Designing a nanobody against ferrous iron transport protein A

A valine on a strand of ferrous iron transport protein A, from Candidatus Cloacimonadota, lies at the centre of the site covered by this 125-residue nanobody. All structures and binding changes described here are computed predictions, not laboratory observations.

Target sequence: MHSNRNRNRNRSRRFGARLFFAPKPCPCEKGECVPLKDLQEDQSAVITRNGNLATLERGLNQGMKITMFRNETSEPNLIIAVGDARYVLDRRLAAVIMVRVL

Starting nanobody: QVQLVESGGGSVQAGGSLRLSCAASGNIRSFFAMGWFRQGPGKEREGVASIFTAGGSTYYTDSVKGRFTISQDNAKNTIYLQMNSLKPEDTAMYFCAGTKFRILSGDFWKYFDYWGRGTQVTVSS

Predicted starting complex, target first:
């Protein structure tokens, strides 16, 4: 948005109202998210919700782009790729991390 | 590929000490974690101690806590295992290992995929 405005003296005091940050619709509230455990191999997705502190501290934040590297449903763990890094996590944790498929 | 070479094994009487070294042929910070495993006679290989190469956090199996210390020297691309108050039960082949997987949860020890050849530690009573 362009904000180049010249005003006479009365206009310079302020905007009449403070700026509002319109909240973005949460993709998960729109039904666009799936659990990470359901992401198929070679699919890419964006993390939309992750409340697990340990994985957040290790960089699995909202907005991170990931690719499912290994998802054998008979195995207790899965592997995702973030760039060149590969992350191992159990399916129980992957069930509560939400993603939007790209 | 980074290669791992252990040294410092040998025979010692119970109560003694040994220091194991594991020299890497490349930068150990390329690993997410490094560690030591051991396999005693007739036993399965088990994790002993590990270190996260970026933060230096350490983990120990219960049977060695307070007696063993893992450490790293980034300039020498080497990790160490200081083993004090050794017991006959510590007799095993000791392996250095590393992983580039970022293991966030699950079976941490399962995902080590770089291995040394091992060094024998024998503790006599």
């Amino acid at each position: 948005m362009h904000s180049n405005r010249n005003r006479n003296r009365n206009r310079s005091r302020r905007f009449g109202a403070r700026l509002f940050f319109a909240p973005k619709p949460c993709p998960c509230e729109k039904g666009e998210c799936v659990p990470l455990k359901d992401l198929q191999e070679d699919q890419s997705a964006v993390i939309t919700r992750n409340g697990n502190l340990a994985t957040l501290e290790r960089g699995l934040n909202q907005g991170m782009k990931i690719t499912m590297f290994r998802n054998e449903t008979s195995e207790p763990n899965l592997i995702i790729a973030v760039g060149d890094a590969r992350y191992v996590l159990d399916r129980r944790l992957a069930a509560v991390i939400m993603v939007r498929v790209l | 590929q980074v290669q791992l070479v252990e040294s410092g094994g040998g025979s010692v009487q119970a109560g003694g000490s040994l220091r194991l070294s594991c020299a890497a042929s490349g930068n150990i910070r390329s690993f997410f974690a490094m560690g030591w495993f051991r396999q005693g006679p007739g036993k399965e290989r088990e994790g002993v101690a590990s270190i996260f190469t970026a933060g230096g956090s350490t983990y120990y199996t219960d049977s060695v806590k307070g007696r063993f210390t893992i450490s790293q020297d980034n300039a020498k691309n080497t990790i160490y295992l200081q083993m004090n108050s050794l017991k006959p039960e510590d007799t095993a082949m000791y392996f250095c290992a590393g992983t580039k997987f970022r293991i966030l949860s699950g079976d941490f020890w399962k995902y080590f995929d770089y291995w040394g050849r091992g060094t024998q530690v024998t503790v006599s009573s």

Residues are numbered sequentially along each chain, not by an antibody scheme. The central valine is target Val88, and the binder's CDR3 loop runs alongside it, making backbone hydrogen bonds through Arg102, Leu104 and Ser105. Binder Phe101, Ile103 and Tyr111 gather around the same valine, while the side chain of binder Leu104 reaches a target helix at Thr55 and Arg58. Each step is compared with the reference, the best design so far.

Step 1. Does Gly106→Tyr in CDR3 loosen the binder's hold on the target?

Result: No, the predicted hold becomes firmer, and the mutation is kept. The glycine only grazes target Asn77 and Asp90, whereas the tyrosine rests against target Arg92. Nearby contacts rearrange too: binder Leu104 trades target Leu60 for Leu89 and gains a backbone hydrogen bond with Asp90, while binder Ser105 gives up its bonds to the target backbone and bonds to Asn77. The gain may come from the ring, the rearrangement or both.

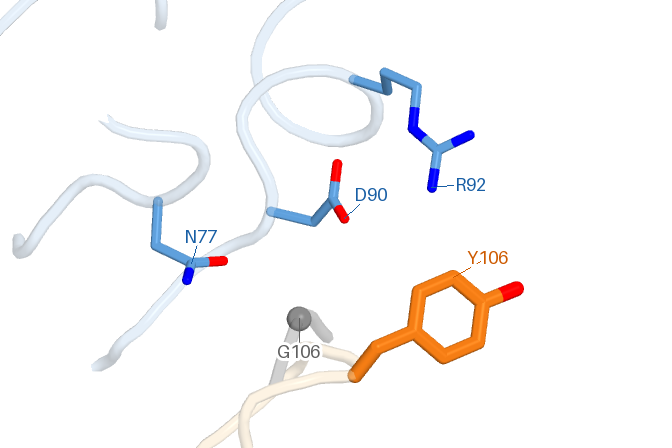
Gly106→Tyr is shown with the old residue in gray, the new one in orange and target Asn77, Asp90 and Arg92 in blue. Each close-up shows one of several predicted models, with close polar atoms joined by dashes; the description keeps to bonds found in a majority of the models.

Step 2. Would the CDR3 variant Ile103→Phe bind better or worse than the reference?

Result: Far worse, by prediction, so Ile103 stays. The isoleucine sits against target Val88, and the variant cannot be placed reliably on the target. A rigid ring may be too bulky here, though there are no new contacts to confirm it.

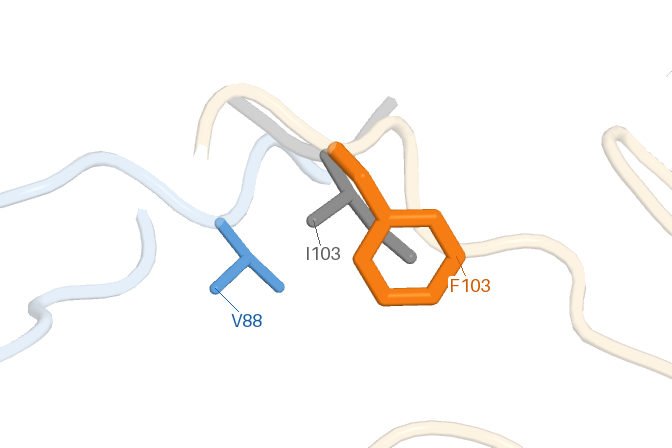
Ile103→Phe is shown beside target Val88.

Step 3. Does Phe101→Ser/Tyr111→Leu, both in CDR3, compromise binding?

Result: Yes, predicted binding is severely compromised, and the pair is dropped. In the reference, binder Phe101 covers target Ile79, Arg86 and Val88, and binder Tyr111 also leans on that valine. The variant has no dependable bound structure. Removing both rings probably uncovers this largely nonpolar patch, but the step cannot divide the blame.

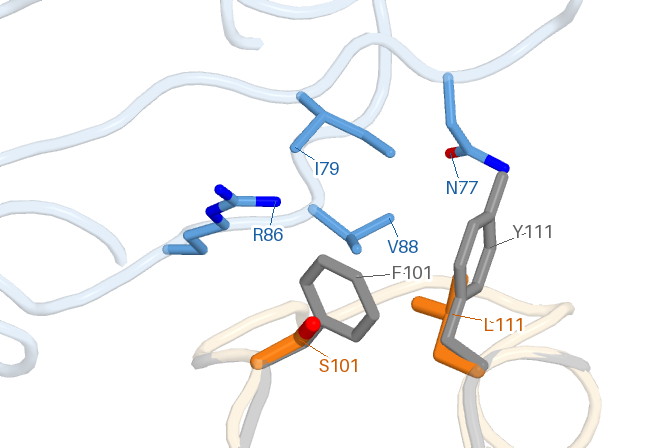
Phe101→Ser/Tyr111→Leu is laid onto the earlier design's pose, with target Asn77, Ile79, Arg86 and Val88.

Step 4. What is the effect of Phe101→Leu alone on binding?

Result: Negative, and strongly so in the prediction. The reference stands. Leucine is still hydrophobic, yet no convincing arrangement replaces the ring's contacts with target Ile79, Arg86 and Val88. This suggests that the size or flat shape of the side chain matters as well.

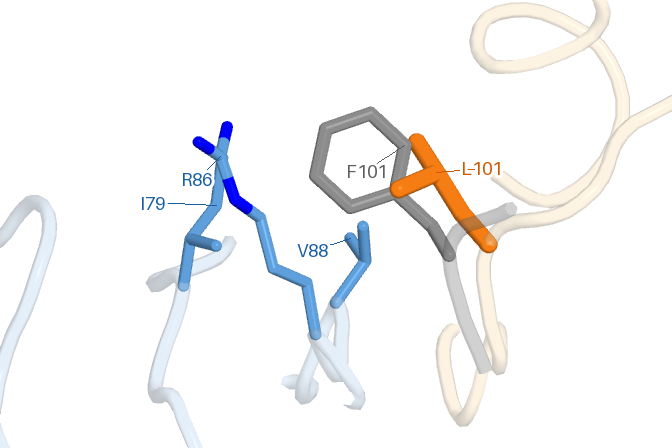
Phe101→Leu is shown with target Ile79, Arg86 and Val88.

Step 5. Is Ser105→Gln in CDR3 an upgrade over the reference?

Result: No, it is a large predicted downgrade and is discarded. The serine hydrogen-bonds to target Asn77. Glutamine can form such bonds too, but the variant's position on the target is uncertain. Its longer side chain may not fit where the loop runs close to the target.

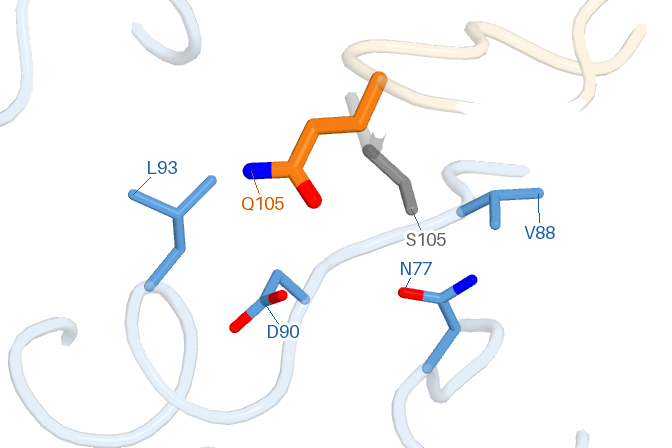
Ser105→Gln is shown among target Asn77, Val88, Asp90 and Leu93.

Step 6. Would Phe52→Leu/Ser105→Ala, in CDR2 and CDR3 respectively, count as affinity maturation?

Result: Yes, computed affinity rises, and both mutations are carried forward. Neither residue at binder position 52 makes lasting contact with the target. Ala105 loses the serine's hydrogen bond and only brushes target Asn77, Val88 and Asp90. Elsewhere, binder Leu104 gains contact with target Ala54, and binder Asp107 loses its bond to target Asn77. Given the glutamine result, smallness may matter more than hydrogen bonding at position 105, although neither mutation can be credited alone.

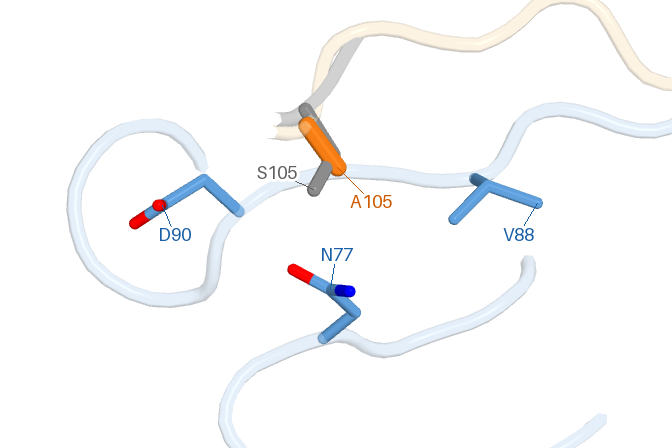
Ser105→Ala is shown with target Asn77, Val88 and Asp90.

Step 7. Does Leu104→Pro/Tyr111→Asn in CDR3 reduce how well the binder holds on?

Result: Yes, the modelled hold is greatly reduced, and neither mutation is kept. Binder Leu104 nestles against target Ala54, Thr55, Arg58 and Leu89, and its backbone pairs with Val88 and Asp90. Binder Tyr111 bonds to target Asn77 and touches Val88. Proline lacks the amide hydrogen used in backbone pairing, and asparagine offers little nonpolar surface. Either could be responsible, and the variant gives no trustworthy structure to decide between them.

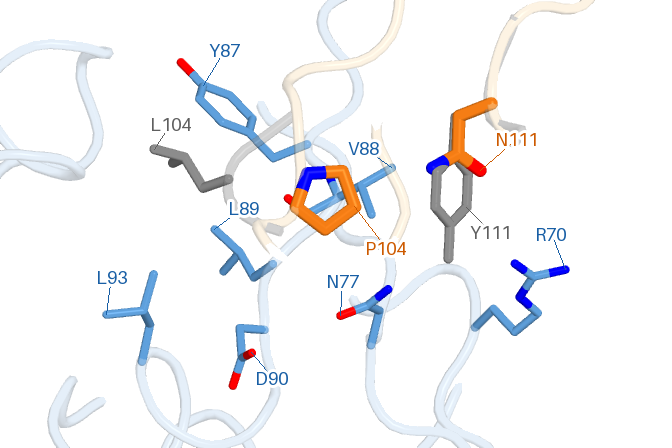
Leu104→Pro/Tyr111→Asn is laid onto the earlier design's pose, with target Arg70, Asn77, Tyr87, Val88, Leu89, Asp90 and Leu93.

Step 8. Would the CDR3 variant Ile103→Glu/Tyr106→Gly bind better or worse than the reference?

Result: It is expected to bind far worse and is set aside. No clear binding mode emerges. Glutamate puts a charge where isoleucine meets target Val88, which is probably costly. Glycine also undoes the gain of step 1, although the tyrosine now only skims target Asp90 and Arg92. The two effects cannot be separated.

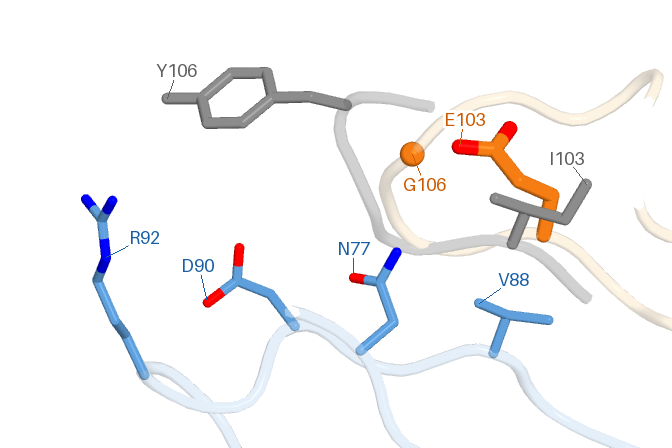
Ile103→Glu/Tyr106→Gly is shown with target Asn77, Val88, Asp90 and Arg92.

Step 9. Does Leu104→Phe in CDR3 compromise binding?

Result: It does not; it greatly strengthens predicted binding, and this variant becomes the reference. Phenylalanine keeps the leucine's contacts with target Ala54, Thr55, Arg58 and Leu89, preserves the backbone bonds to Val88 and Asp90, and also reaches Tyr87. Binder Arg102 gains a hydrogen bond to that tyrosine, and binder Asp107 regains its bond to target Asn77. The larger ring appears to fill the space between the target's helix and strand more completely.

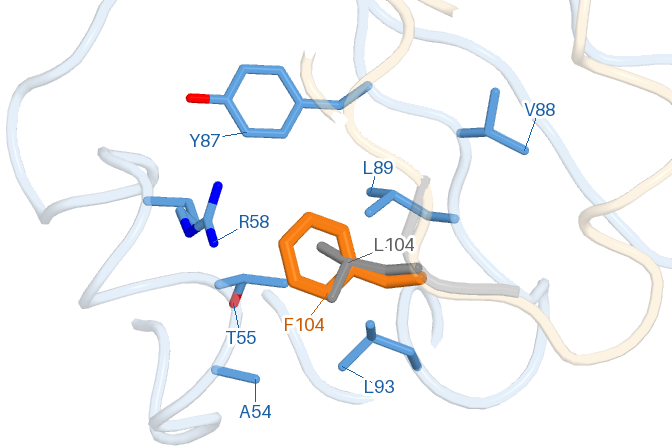
Leu104→Phe is shown with target Ala54, Thr55, Arg58, Tyr87, Val88, Leu89 and Leu93.

Step 10. What is the effect of Phe101→Leu on this new reference?

Result: Negative, according to the prediction, so Phe101 stays. This time the leucine can be located: it touches target Arg86 and Val88 but loses Ile79. The penalty is milder than in step 4, perhaps because the rest of the loop is now better anchored.

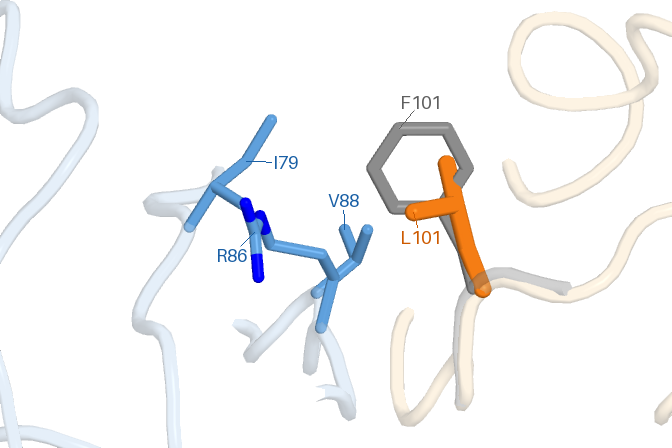
Phe101→Leu is shown beside target Ile79, Arg86 and Val88.

Step 11. Is Phe101→Ala an upgrade for binding?

Result: No, it is a steep computed downgrade, and the reference is unchanged. Alanine retains contact only with target Arg86, losing both Ile79 and Val88. A new salt bridge from binder Asp113 to target Arg86 does not make up the difference. From phenylalanine to leucine to alanine, predicted binding seems to follow how much of this patch is covered.

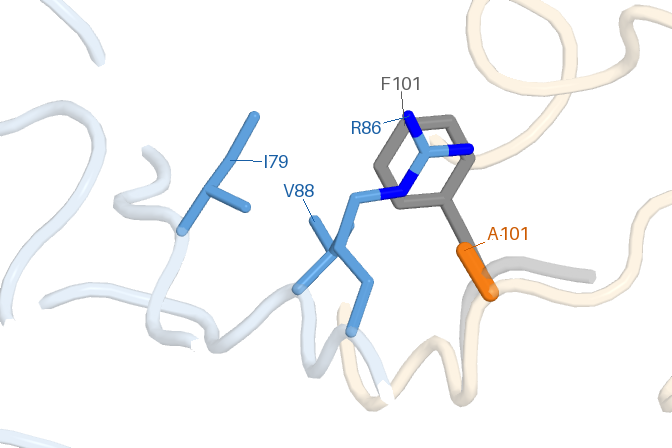
Phe101→Ala is shown with target Ile79, Arg86 and Val88.

Step 12. Would Asp107→Arg in CDR3 be an affinity-maturing mutation?

Result: No, it erodes predicted affinity and is not kept. The aspartate hydrogen-bonds to target Asn77, whereas arginine scarcely reaches that residue, and the binder shifts on the target. The lost bond, the added bulk and the reversed charge could each contribute.

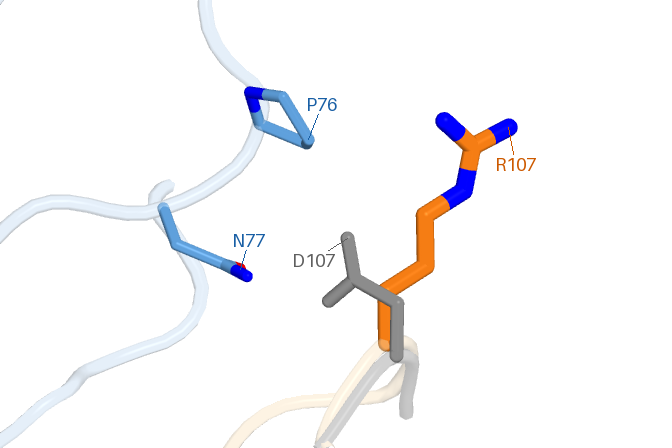
Asp107→Arg is shown near target Pro76 and Asn77.

Step 13. Does Phe32→Ser/Asp107→Ser, in CDR1 and CDR3 respectively, weaken the binder's hold?

Result: Yes, the predicted hold is weaker, and the pair is dropped. Binder Phe32 lies against target Arg58, and Ser32 replaces that contact with a hydrogen bond. Binder Ser107 keeps the bond to target Asn77. Meanwhile, binder Arg102 now presses against target Arg58, bringing positive charges together. That repulsion may explain the loss, but it cannot be assigned to either mutation.

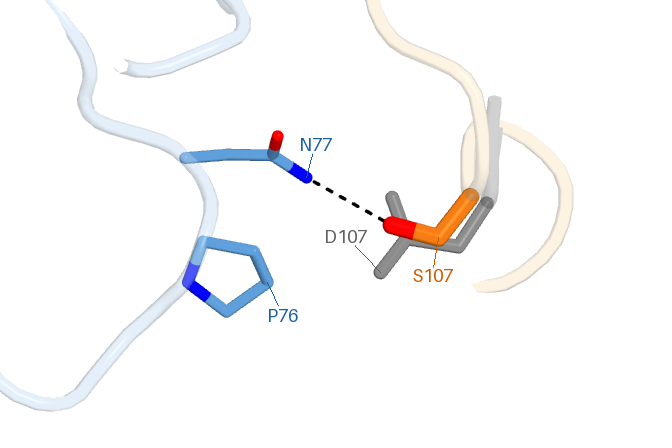
Asp107→Ser is shown near target Pro76 and Asn77.

Step 14. Would the CDR3 variant Tyr106→Trp bind better or worse than the reference?

Result: Neither; modelled binding is about the same, and Tyr106 is retained. The tyrosine by now makes only glancing contact with target Asp90, and tryptophan finds no steady partner. The position seems peripheral enough for one aromatic residue to stand in for another.

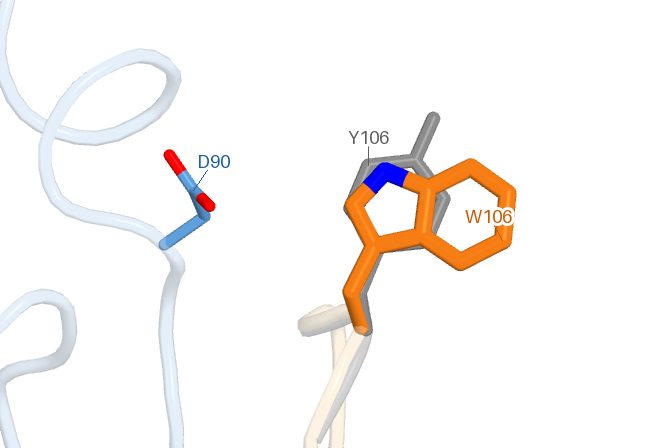
Tyr106→Trp is shown with target Asp90.

Step 15. Does Phe32→Gln in CDR1 compromise binding?

Result: No, predicted binding is essentially intact, though without a gain the reference keeps Phe32. Glutamine exchanges the ring's contact with target Arg58 for a hydrogen bond. Arginine offers both a packing surface and hydrogen-bond donors, so the trade may be an even one. This hints that losing the ring is not by itself the trouble in step 13.

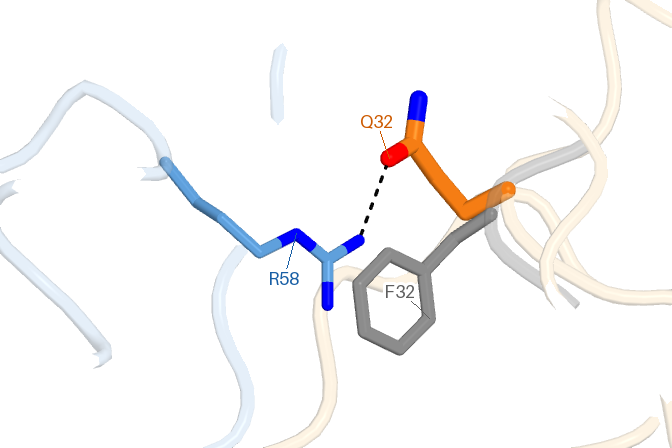
Phe32→Gln is shown beside target Arg58.

Step 16. What is the effect of Arg102→Gly in CDR3?

Result: Negative, with a large predicted loss, so Arg102 stays. The arginine lies along target Ala85 and Tyr87 and hydrogen-bonds to Tyr87 and the backbone of Arg58. Glycine keeps only the backbone pairing with target Arg86 and Val88. That pairing alone appears insufficient, and glycine's flexibility may add to the cost.

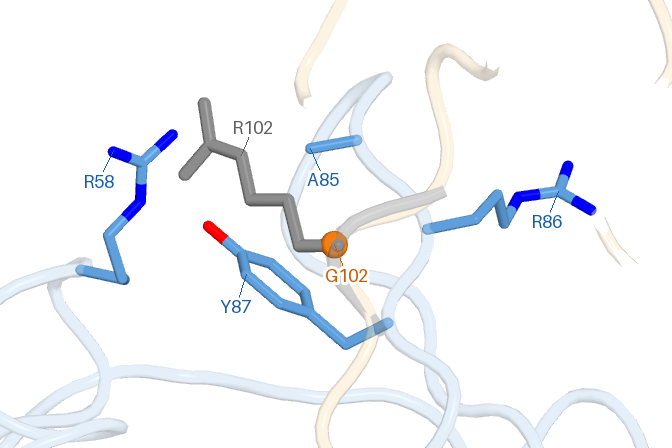
Arg102→Gly is shown with target Arg58, Ala85, Arg86 and Tyr87.

The best design overall is the one from step 9. It carries Phe52→Leu/Leu104→Phe/Ser105→Ala/Gly106→Tyr, has a confidently modelled interface and is predicted to bind far better than the starting nanobody.

Final sequence: QVQLVESGGGSVQAGGSLRLSCAASGNIRSFFAMGWFRQGPGKEREGVASILTAGGSTYYTDSVKGRFTISQDNAKNTIYLQMNSLKPEDTAMYFCAGTKFRIFAYDFWKYFDYWGRGTQVTVSS

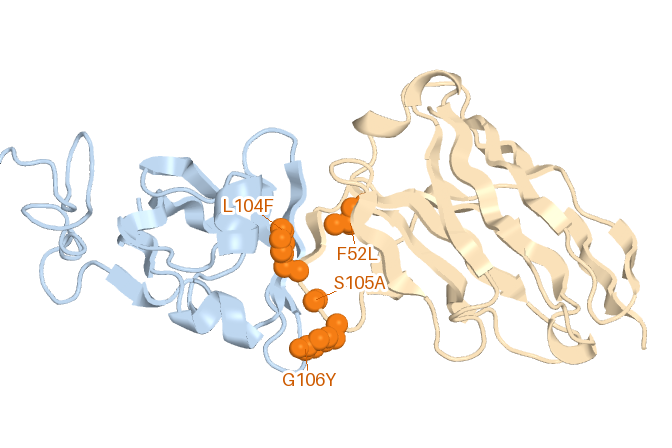
The final complex is shown with the target in pale blue, the binder in pale orange and the side chains that differ from the start as orange spheres.

Against this target, the predictions favor a CDR3 whose backbone pairs with target Arg86, Val88 and Asp90, with binder positions 101 to 104 carrying the interface. They favor phenylalanine at 101 to cover target Ile79, Arg86 and Val88, arginine at 102 to engage target Tyr87 and the Arg58 backbone, isoleucine at 103 against target Val88, and phenylalanine at 104 between the target's helix and strand. Around this core, the evidence is less direct but supports a small binder residue at 105, an aromatic one at 106, and Asp107 and Tyr111 as partners for target Asn77. Binder position 32 accepts phenylalanine or glutamine.

The predictions argue against shrinking binder residues 101 or 102, enlarging 103 or 105, and placing arginine at 107. Proline at 104, a charge at 103, loss of the ring at 111 and crowding positive charge against target Arg58 also look unfavorable, though each appears only in paired mutations.